Biochemist: The target is the BolA protein.
Target: MTTATSKGDREARLRAILEAELAPASLEIIDDSHLHAGHAGAASGGSHYTVKIVSSRFEGLKLVMRHRLVYDAVHDMINKAEIHALAINATAPSELS
Starting binder: MSAEERVRELKREVKELYAFLEERGIMTDDLKEAIENGDEETYEVLLDIMERFLRAYLRHNGQ

Backbone model:
């Protein structure tokens, strides 16, 4: 519950925040901290996440602005160093064929 | 400073900060296209995002 679920608790909070702030049509969160273990991230207690998110909030926005919406949503988690790195795949529903 | 010089300076700052963060396992590669081919607004947004990570890093590792 404590050490391992501390990472699980962060993932659950990340999901809850993104669901509340961006109302995604689809949301997949991948903890890929092991893929970045060559750096200090795994030892510092922060996590590396890949977020694959589909949201109408992204319609008409260029990529960097979509990333900003995600970063704005999770600002507190970044400030607390709960998120060490975040890879974002942000898609608008109209872009799904 | 010309608009082109400002964009070049912003790009340089973004690339330097990104390299600093990436070396420490912070930030990801999803922004590489924007870093190489961005406009002034793109770089200003990228710097704002990266400064958030830098501030968090310094707060928790610079003490």
Every structure and every outcome we discuss is computed; nothing here has been measured. Trial 1 combines I26L and E51Y. Ile26, in a binder loop, packs against the target's His84. Glu51, on the binder's helix 3, has no steady target contact. Would the pair be predicted to disrupt binding?

Structural biologist: No, predicted binding improves, so this variant becomes the parent. Leu26 still packs on His84, and Tyr51 touches nothing steadily. Elsewhere, the binder's Phe53 now reaches His84 and its Arg52 hydrogen-bonds to the backbone of the target's Tyr71. The contacts don't show which replacement helps.

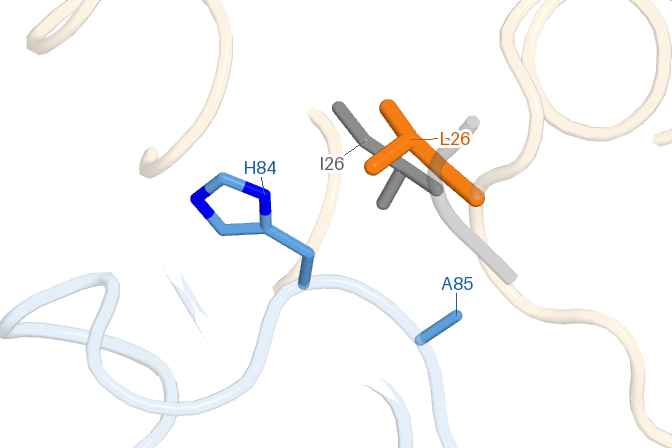
Close-up of I26L with the target's His84 and Ala85; the old side chain is gray, the new one orange and the target blue. Throughout, dashed lines are the polar contacts of just the one model drawn; the discussion ignores those that don't recur across predictions.

Biochemist: Trial 2 brings L26Y, T42W and V45E. In the parent, Leu26 packs on the target's His84. On helix 3, Thr42 hydrogen-bonds to Lys62 and packs on Val64, while Val45 packs on Val64 and Arg68. How should this variant rank against the parent in predicted binding?

Structural biologist: Far below it, so the parent stays. Tyr26 keeps His84 and Trp42 keeps Val64, but the hydrogen bond to Lys62 is gone. Glu45 gains a salt bridge with Arg68 yet leaves Val64, probably because a charged side chain suits that apolar neighbor poorly. The binder's Asp39 and Glu41 also lose their salt bridges with Lys62. The three changes can't be separated.

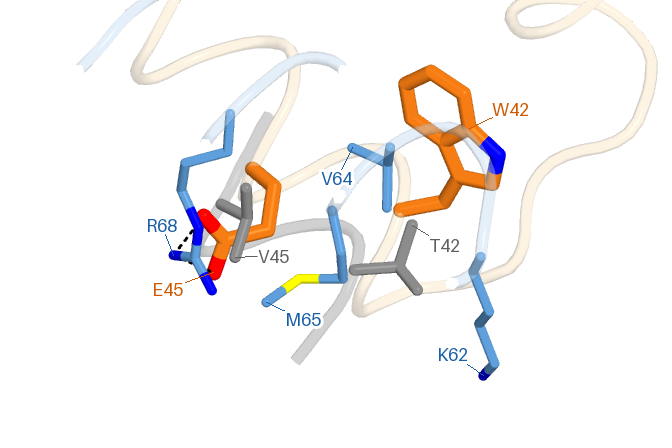
Close-up of V45E and T42W with the target's Lys62, Val64, Met65 and Arg68.

Biochemist: Trial 3 pairs D29V with R59P. Asp29, on helix 2, hydrogen-bonds to the target's His67 and Tyr71 and to the backbone of Ile88, and packs on Ile88. Arg59, on helix 3, hydrogen-bonds to the backbone of Asn79. What happens to predicted affinity?

Structural biologist: It falls a long way, and the parent is kept. Neither Val29 nor Pro59 makes a steady target contact. The likely reason is that neither new side chain can hydrogen-bond, though the trial can't say which loss matters more.

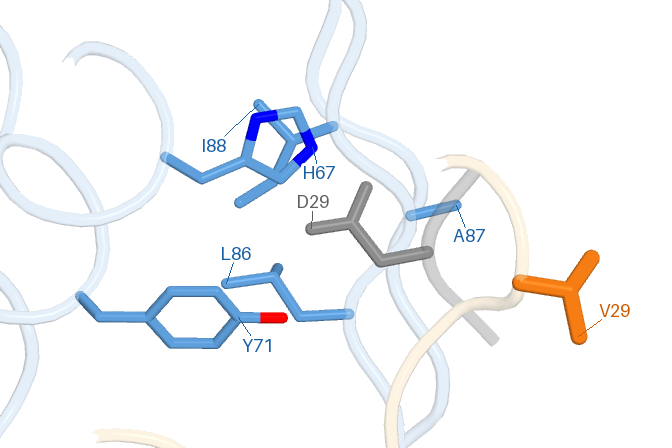
Close-up of D29V with the target's His67, Tyr71, Leu86, Ala87 and Ile88.

Biochemist: Trial 4 tests L46H with R59S, both on helix 3. Leu46 packs on the target's Val64, and Arg59 holds the backbone of Asn79. Gain, loss or no real change in predicted binding?

Structural biologist: A large predicted loss; the parent stands. The model doesn't settle on a bound arrangement, so there are no new contacts to read. A more polar histidine may suit Val64 less well than leucine, but R59S could be equally responsible.

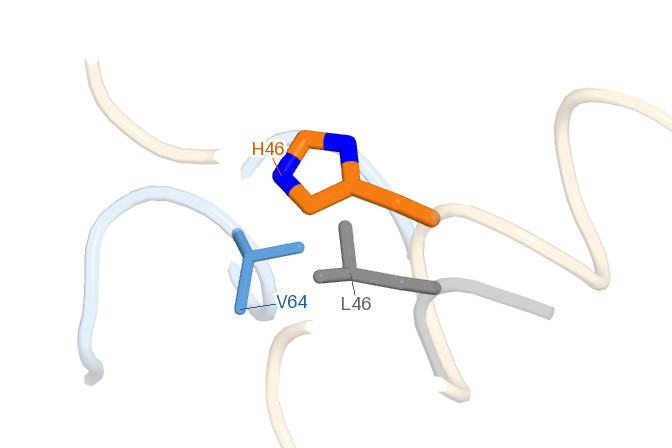
Close-up of L46H with the target's Val64.

Biochemist: Trial 5 makes three replacements: L26S, M27S and R52V. Leu26 packs on the target's His84, and its loop neighbor Met27 lies lightly against Tyr71, His84, Ala85 and Leu86. Arg52, on helix 3, forms a salt bridge with Asp72 and hydrogen-bonds to the backbone of Tyr71. Would this be expected to disrupt binding?

Structural biologist: Yes, predicted binding is weaker, and the parent remains. Ser26 hydrogen-bonds to the backbone of His84, and Ser27 keeps only light contact. Val52 packs on Ile78 instead. Uncharged valine can't pair with Asp72, which may explain part of the loss, but the serines came along too.

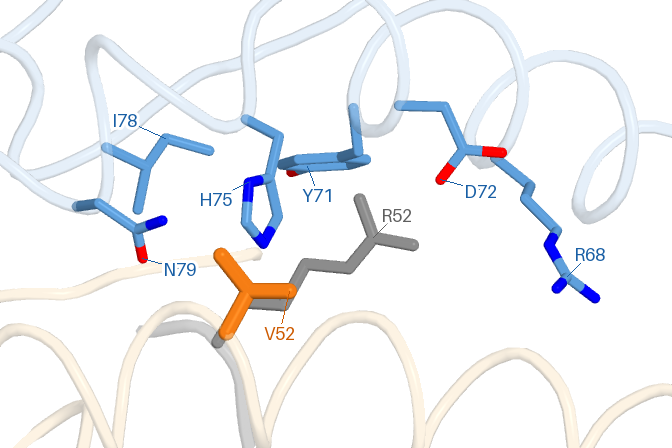
Close-up of R52V with the target's Arg68, Tyr71, Asp72, His75, Ile78 and Asn79.

Biochemist: Trial 6 introduces L26D, D39Q and R52K. Leu26 packs on the target's His84, Asp39 in a loop forms a salt bridge with Lys62, and Arg52 engages Asp72 and the Tyr71 backbone. Where does it rank against the parent by prediction?

Structural biologist: Far below, so the parent is unchanged. No bound arrangement is predicted with confidence, which leaves the new contacts unknown. Neutral glutamine can't form a salt bridge with Lys62, a plausible contributor, but the three effects are tangled together.

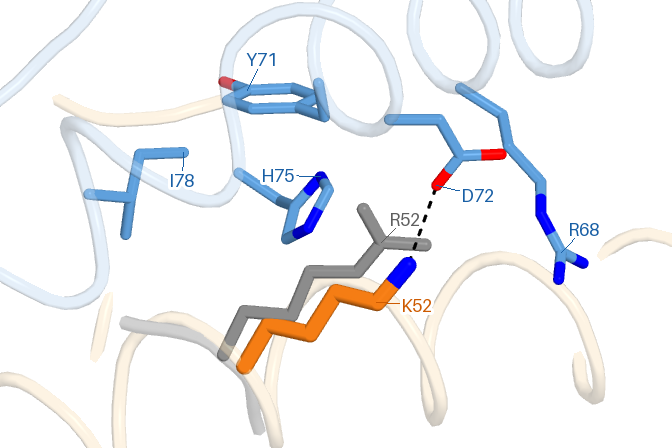
Close-up of R52K with the target's Arg68, Tyr71, Asp72, His75 and Ile78.

Biochemist: Trial 7 joins D30L and V45Q. Asp30, on helix 2, only grazes the target's Leu63 and His67. Val45 packs on Val64 and Arg68. What happens to predicted affinity?

Structural biologist: It drops sharply, and the parent holds. Leu30 packs more firmly on Leu63 and His67, but Gln45 swaps Val64 and Arg68 for Met65, and the binder's Thr42 loses its hydrogen bond to Lys62. Polar glutamine is probably a poorer partner for Val64. Still, D30L may share the blame.

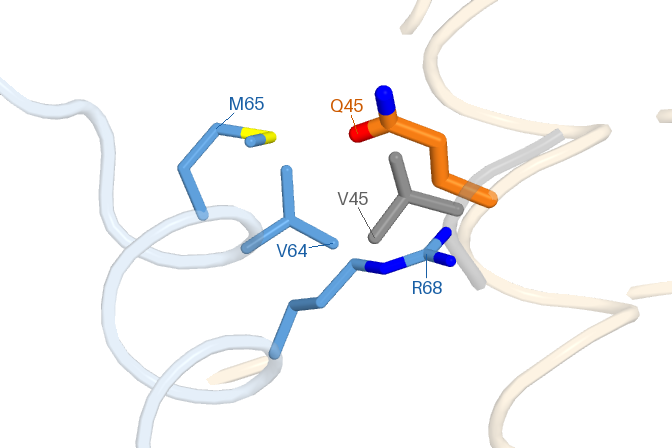
Close-up of V45Q with the target's Val64, Met65 and Arg68.

Biochemist: Trial 8 carries M27L, T42L and L46V. Met27 has light contacts with the target's Tyr71, His84, Ala85 and Leu86. Thr42 hydrogen-bonds to Lys62 and packs on Val64, where Leu46 packs as well. Gain, loss or no real change by prediction?

Structural biologist: Loss, and a large one; the parent stays. Again the predicted arrangement is too uncertain to read. Leucine at 42 can't replace threonine's hydrogen bond to Lys62, which may contribute, but nothing isolates it.

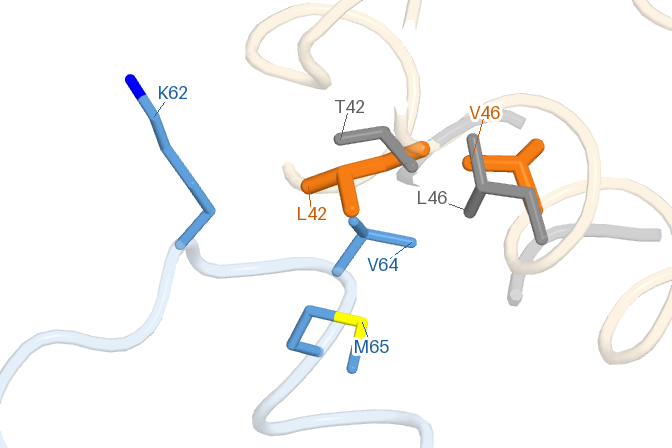
Close-up of T42L and L46V with the target's Lys62, Val64 and Met65.

Biochemist: Trial 9 has T28A and A34L. Thr28, in the loop before helix 2, lies lightly against the target's His48, Ala85, Leu86 and Ala87. Ala34, on helix 2, has no steady contact. Is binding predicted to be disrupted?

Structural biologist: No, it is predicted to improve, and this variant becomes the parent. Ala28 packs on Ala87, while Leu34 packs on Leu63, Val64 and His67. A larger apolar side chain at 34 probably helps by covering those residues, though T28A arrived with it. The binder's Asp30 also gains a hydrogen bond to His67.

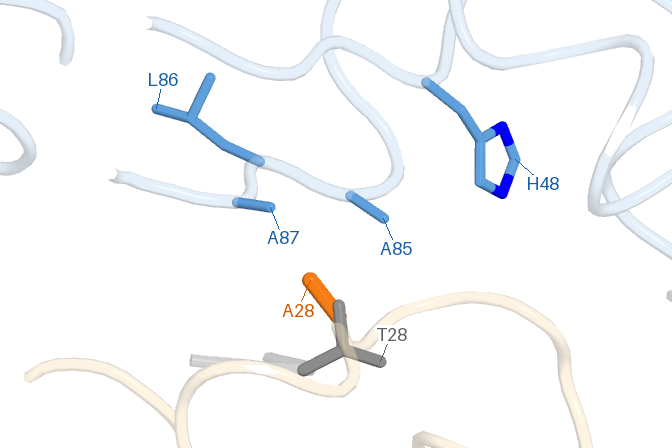
Close-up of T28A with the target's His48, Ala85, Leu86 and Ala87.

Biochemist: Trial 10 applies D30Y and A56F. Asp30 now hydrogen-bonds to the target's His67 and to the backbone of Ile88, and packs on Ala87. Ala56, on helix 3, packs on Asn79. How does the variant rank against the new parent in predicted binding?

Structural biologist: Far below; the parent is retained. Tyr30 packs on Ala87 and Ile88 without Asp30's hydrogen bonds, and Phe56 only skims Asn79. The binder's Gly25 and His60 lose contacts too. Both new side chains are much bulkier, so poor fit is a reasonable suspicion at either site.

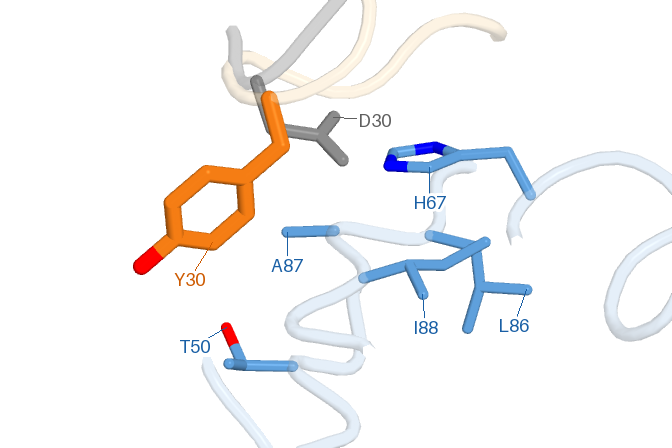
Close-up of D30Y with the target's Thr50, His67, Leu86, Ala87 and Ile88.

Biochemist: Trial 11 places E41D beside V45T on helix 3. Glu41 forms a salt bridge with the target's Lys62 and packs on Met65. Val45 packs on Val64, Met65 and Arg68. What happens to predicted affinity?

Structural biologist: It falls, though not drastically, and the parent stays. Asp41 keeps the salt bridge and Thr45 keeps Val64 and Arg68, but both lose Met65. Aspartate's shorter side chain may be one reason; the effect of V45T can't be separated from it.

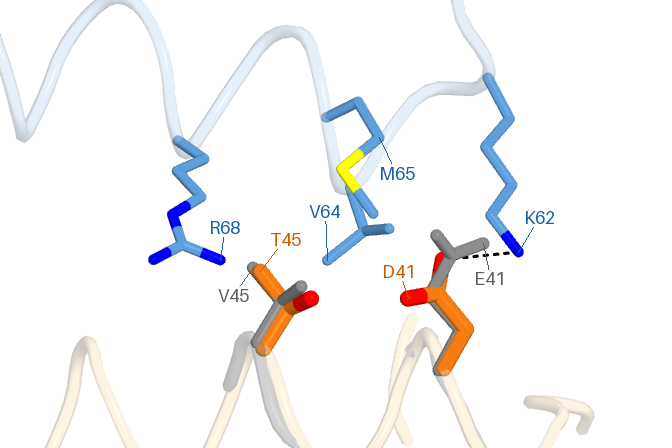
Close-up of V45T and E41D with the target's Lys62, Val64, Met65 and Arg68.

Biochemist: Trial 12 combines L26I and L31N. Leu26 packs on the target's His84; Leu31, on helix 2, packs on His67. Gain, loss or no real change in predicted binding?

Structural biologist: No real change is predicted, so the parent is kept. Ile26 touches His84 only lightly, while Asn31 still packs on His67. The binder's Asp29 gains a hydrogen bond to Tyr71, but Asp30 loses its one to His67. These gains and losses may roughly cancel.

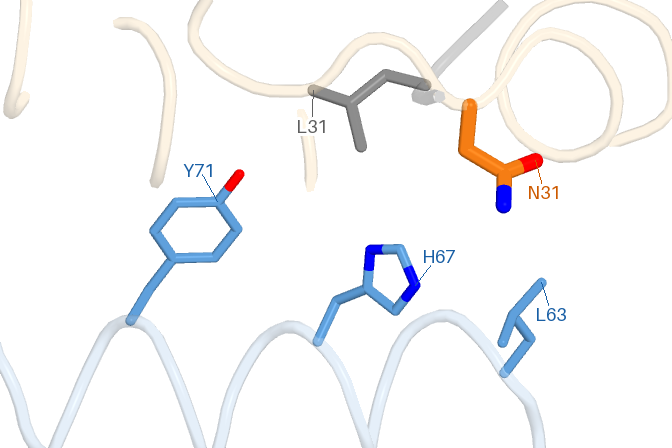
Close-up of L31N with the target's Leu63, His67 and Tyr71.

Biochemist: Trial 13 sets D30R alongside E41I. Asp30 hydrogen-bonds to the target's His67 and the Ile88 backbone and packs on Ala87. Glu41 pairs with Lys62 and packs on Met65. Would binding be disrupted, by prediction?

Structural biologist: Yes, severely, and the parent remains. No reliable bound arrangement emerges. Isoleucine can't form a salt bridge with Lys62, a likely cost, but the charge reversal at 30 may matter just as much.

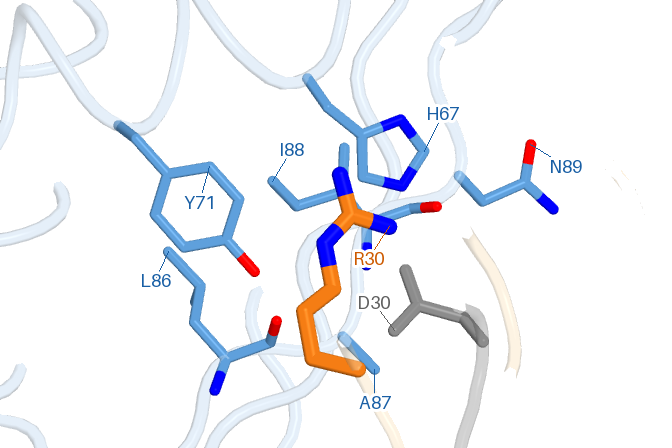
Close-up of D30R, laid onto the earlier design's pose, with the target's His67, Tyr71, Leu86, Ala87, Ile88 and Asn89.

Biochemist: Trial 14 changes helix 3 through I49W and F53V. Ile49 packs on the target's Tyr71; Phe53 packs on Tyr71, Ile78 and His84. How should it rank against the parent in predicted binding?

Structural biologist: Far below, leaving the parent in place. Trp49 still packs on Tyr71, but Val53 barely reaches Ile78 and loses the other two. Valine is probably too small to cover what phenylalanine covers, although I49W isn't cleared.

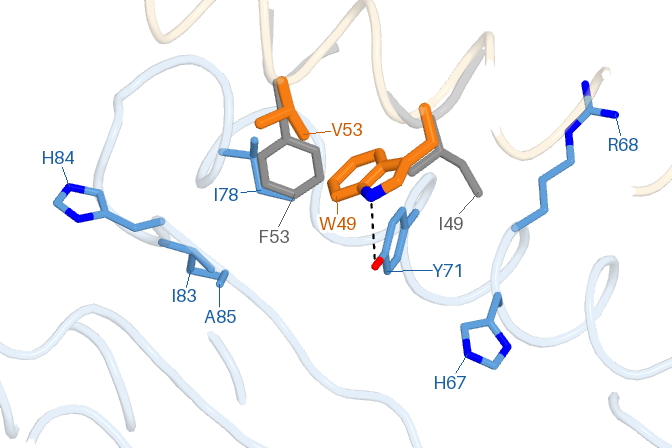
Close-up of I49W and F53V with the target's His67, Arg68, Tyr71, Ile78, Ile83, His84 and Ala85.

Biochemist: Trial 15 unites D30V, I49M and H60F. Asp30 has its hydrogen bonds to the target's His67 and the Ile88 backbone. Ile49 packs on Tyr71. His60, on helix 3, hydrogen-bonds to the backbone of Asn79 and packs on Lys80 and Ala81. What happens to predicted affinity?

Structural biologist: It falls, and the parent stays. Met49 packs on His67, Arg68 and Tyr71, but Val30 and Phe60 hold nothing steadily. Neither of those two can hydrogen-bond through its side chain, which may outweigh methionine's added contacts.

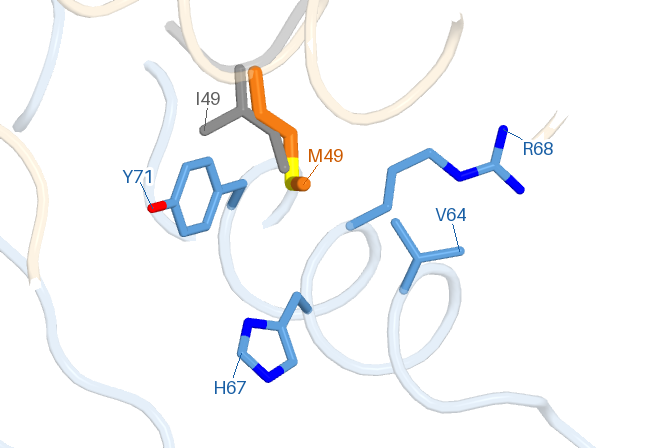
Close-up of I49M with the target's Val64, His67, Arg68 and Tyr71.

Biochemist: Trial 16 includes E16R, M27A and D30S. Glu16, on helix 1, has no steady contact, and Met27 lightly touches the target's His84 and Ala85. Asp30 bonds to His67 and the Ile88 backbone and packs on Ala87. Gain, loss or no real change in predicted binding?

Structural biologist: A predicted gain; this is the new parent. Ser30 gives up His67 but keeps its hydrogen bond to the Ile88 backbone and packs on Ala87 and Ile88. Ala27 barely meets Ala85, and Arg16 touches nothing steadily. A small side chain that can still hydrogen-bond probably suits position 30, but the other two replacements may contribute.

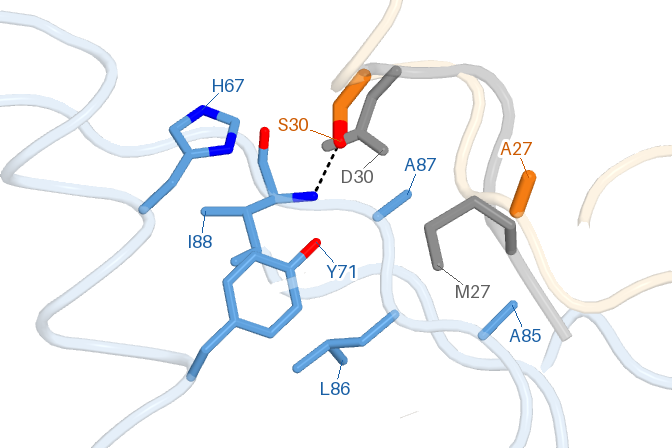
Close-up of D30S and M27A with the target's His67, Tyr71, Ala85, Leu86, Ala87 and Ile88.

Biochemist: Trial 17 links A28S and E33P. Ala28 packs on the target's Leu86 and Ala87; Glu33, on helix 2, has no steady contact. Would this be predicted to disrupt binding?

Structural biologist: No, predicted binding looks essentially undisturbed, and the parent is kept. Ser28 hydrogen-bonds to the backbone of Leu86 and still packs on Ala87. Pro33 makes no steady contact. The new hydrogen bond may offset the reduced packing.

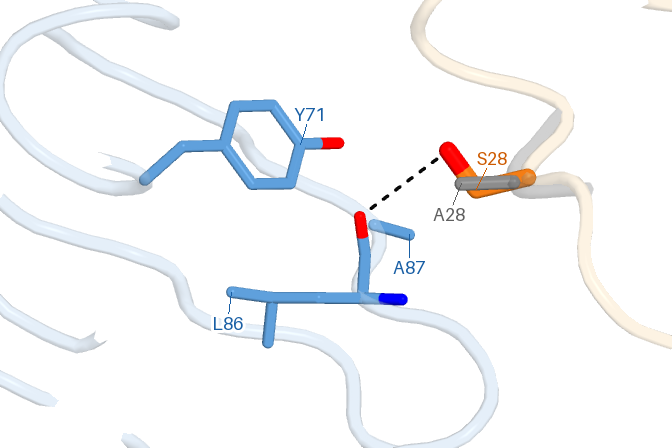
Close-up of A28S with the target's Tyr71, Leu86 and Ala87.

Biochemist: Trial 18 contains E23R, S30I and F53W. Glu23, on helix 1, brushes the target's His39. Ser30 packs on Ala87 and Ile88 and bonds to the Ile88 backbone. Phe53 packs on Tyr71, Ile78, Ile83 and His84. Where does it rank against the parent by prediction?

Structural biologist: Far below, so the parent stands. Trp53 keeps all of phenylalanine's contacts and adds Ala85 and Leu86, while Arg23 has no steady contact. Ile30 merely grazes His67 and Tyr71. Its side chain can't hydrogen-bond to the Ile88 backbone, a likely part of the loss, but F53W can't be ruled out.

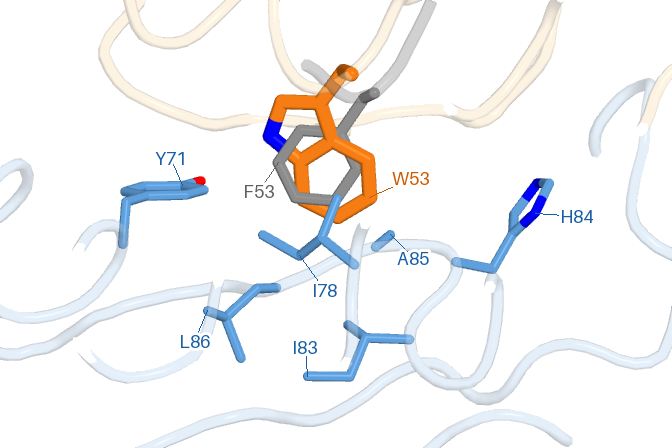
Close-up of F53W with the target's Tyr71, Ile78, Ile83, His84, Ala85 and Leu86.

Biochemist: Trial 19 consists of R24E, L34E and F53L. Arg24, on helix 1, lightly touches the target's His39. Leu34 packs on Leu63, Val64 and His67, and Phe53 on Tyr71, Ile78, Ile83 and His84. What happens to predicted affinity?

Structural biologist: It falls, and the parent is retained. The backbone of Glu24 hydrogen-bonds to His84, but Glu34 loses His67 and Leu53 loses Ile83 and His84. The binder's Ser30 also loses its contacts with Ala87 and Ile88. Leucine is smaller than phenylalanine and not aromatic, which may account for the reduced cover at 53.

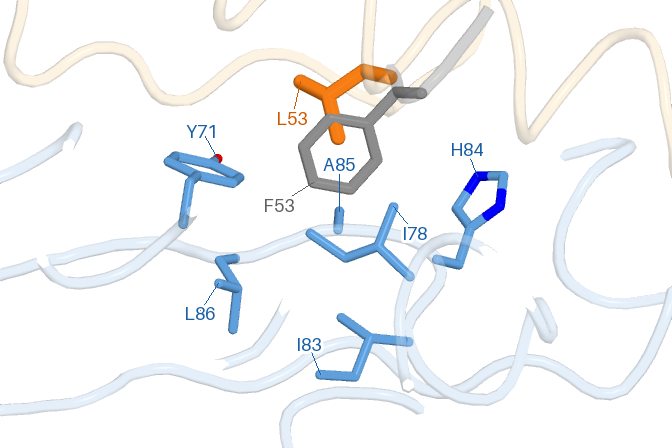
Close-up of F53L with the target's Tyr71, Ile78, Ile83, His84, Ala85 and Leu86.

Biochemist: Which design finishes best?

Structural biologist: The trial 16 variant, predicted to bind far better than the starting binder. It carries I26L, E51Y, T28A, A34L, E16R, M27A and D30S.
Final binder: MSAEERVRELKREVKRLYAFLEERGLAADSLKELIENGDEETYEVLLDIMYRFLRAYLRHNGQ

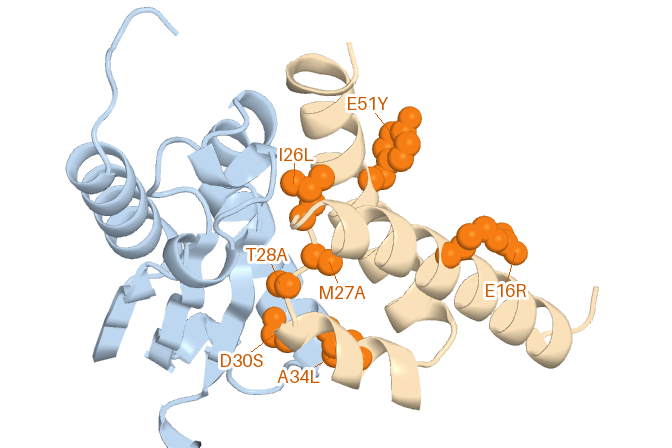
The whole final complex, with the target pale blue, the binder pale orange and the side chains that differ from the start shown as orange spheres.

Biochemist: So what does this target want from a binder?

Structural biologist: The predictions favor an apolar strip on helix 3. Val45 and Leu46 cover the target's Val64, and Ile49 and Phe53 cover Tyr71, with Phe53 extending to Ile78, Ile83 and His84. Every replacement tried at these four positions sat in a variant that ranked lower, though always with company. Leu34 on helix 2 adds apolar cover over Leu63, Val64 and His67.

Charge matters at the edges. Asp39 and Glu41 face Lys62, and Arg52 faces Asp72, so the predictions favor keeping those pairings. Even the charge-preserving E41D and R52K appeared only in lower-ranked variants.

Near the target's Ala87 and Ile88, position 30 seems to want a small side chain that can hydrogen-bond: serine came with a gain, while leucine, tyrosine, arginine, valine and isoleucine all came with losses. Position 28 accepts alanine or serine. At 26, leucine or isoleucine looks suitable against His84, whereas tyrosine, serine and aspartate appeared only in weaker variants.

What to avoid, then, is polarity against Val64, bulk at 30 and lost charge opposite Lys62 or Asp72. Because every trial combined replacements, these are predicted tendencies, not proven effects of single residues.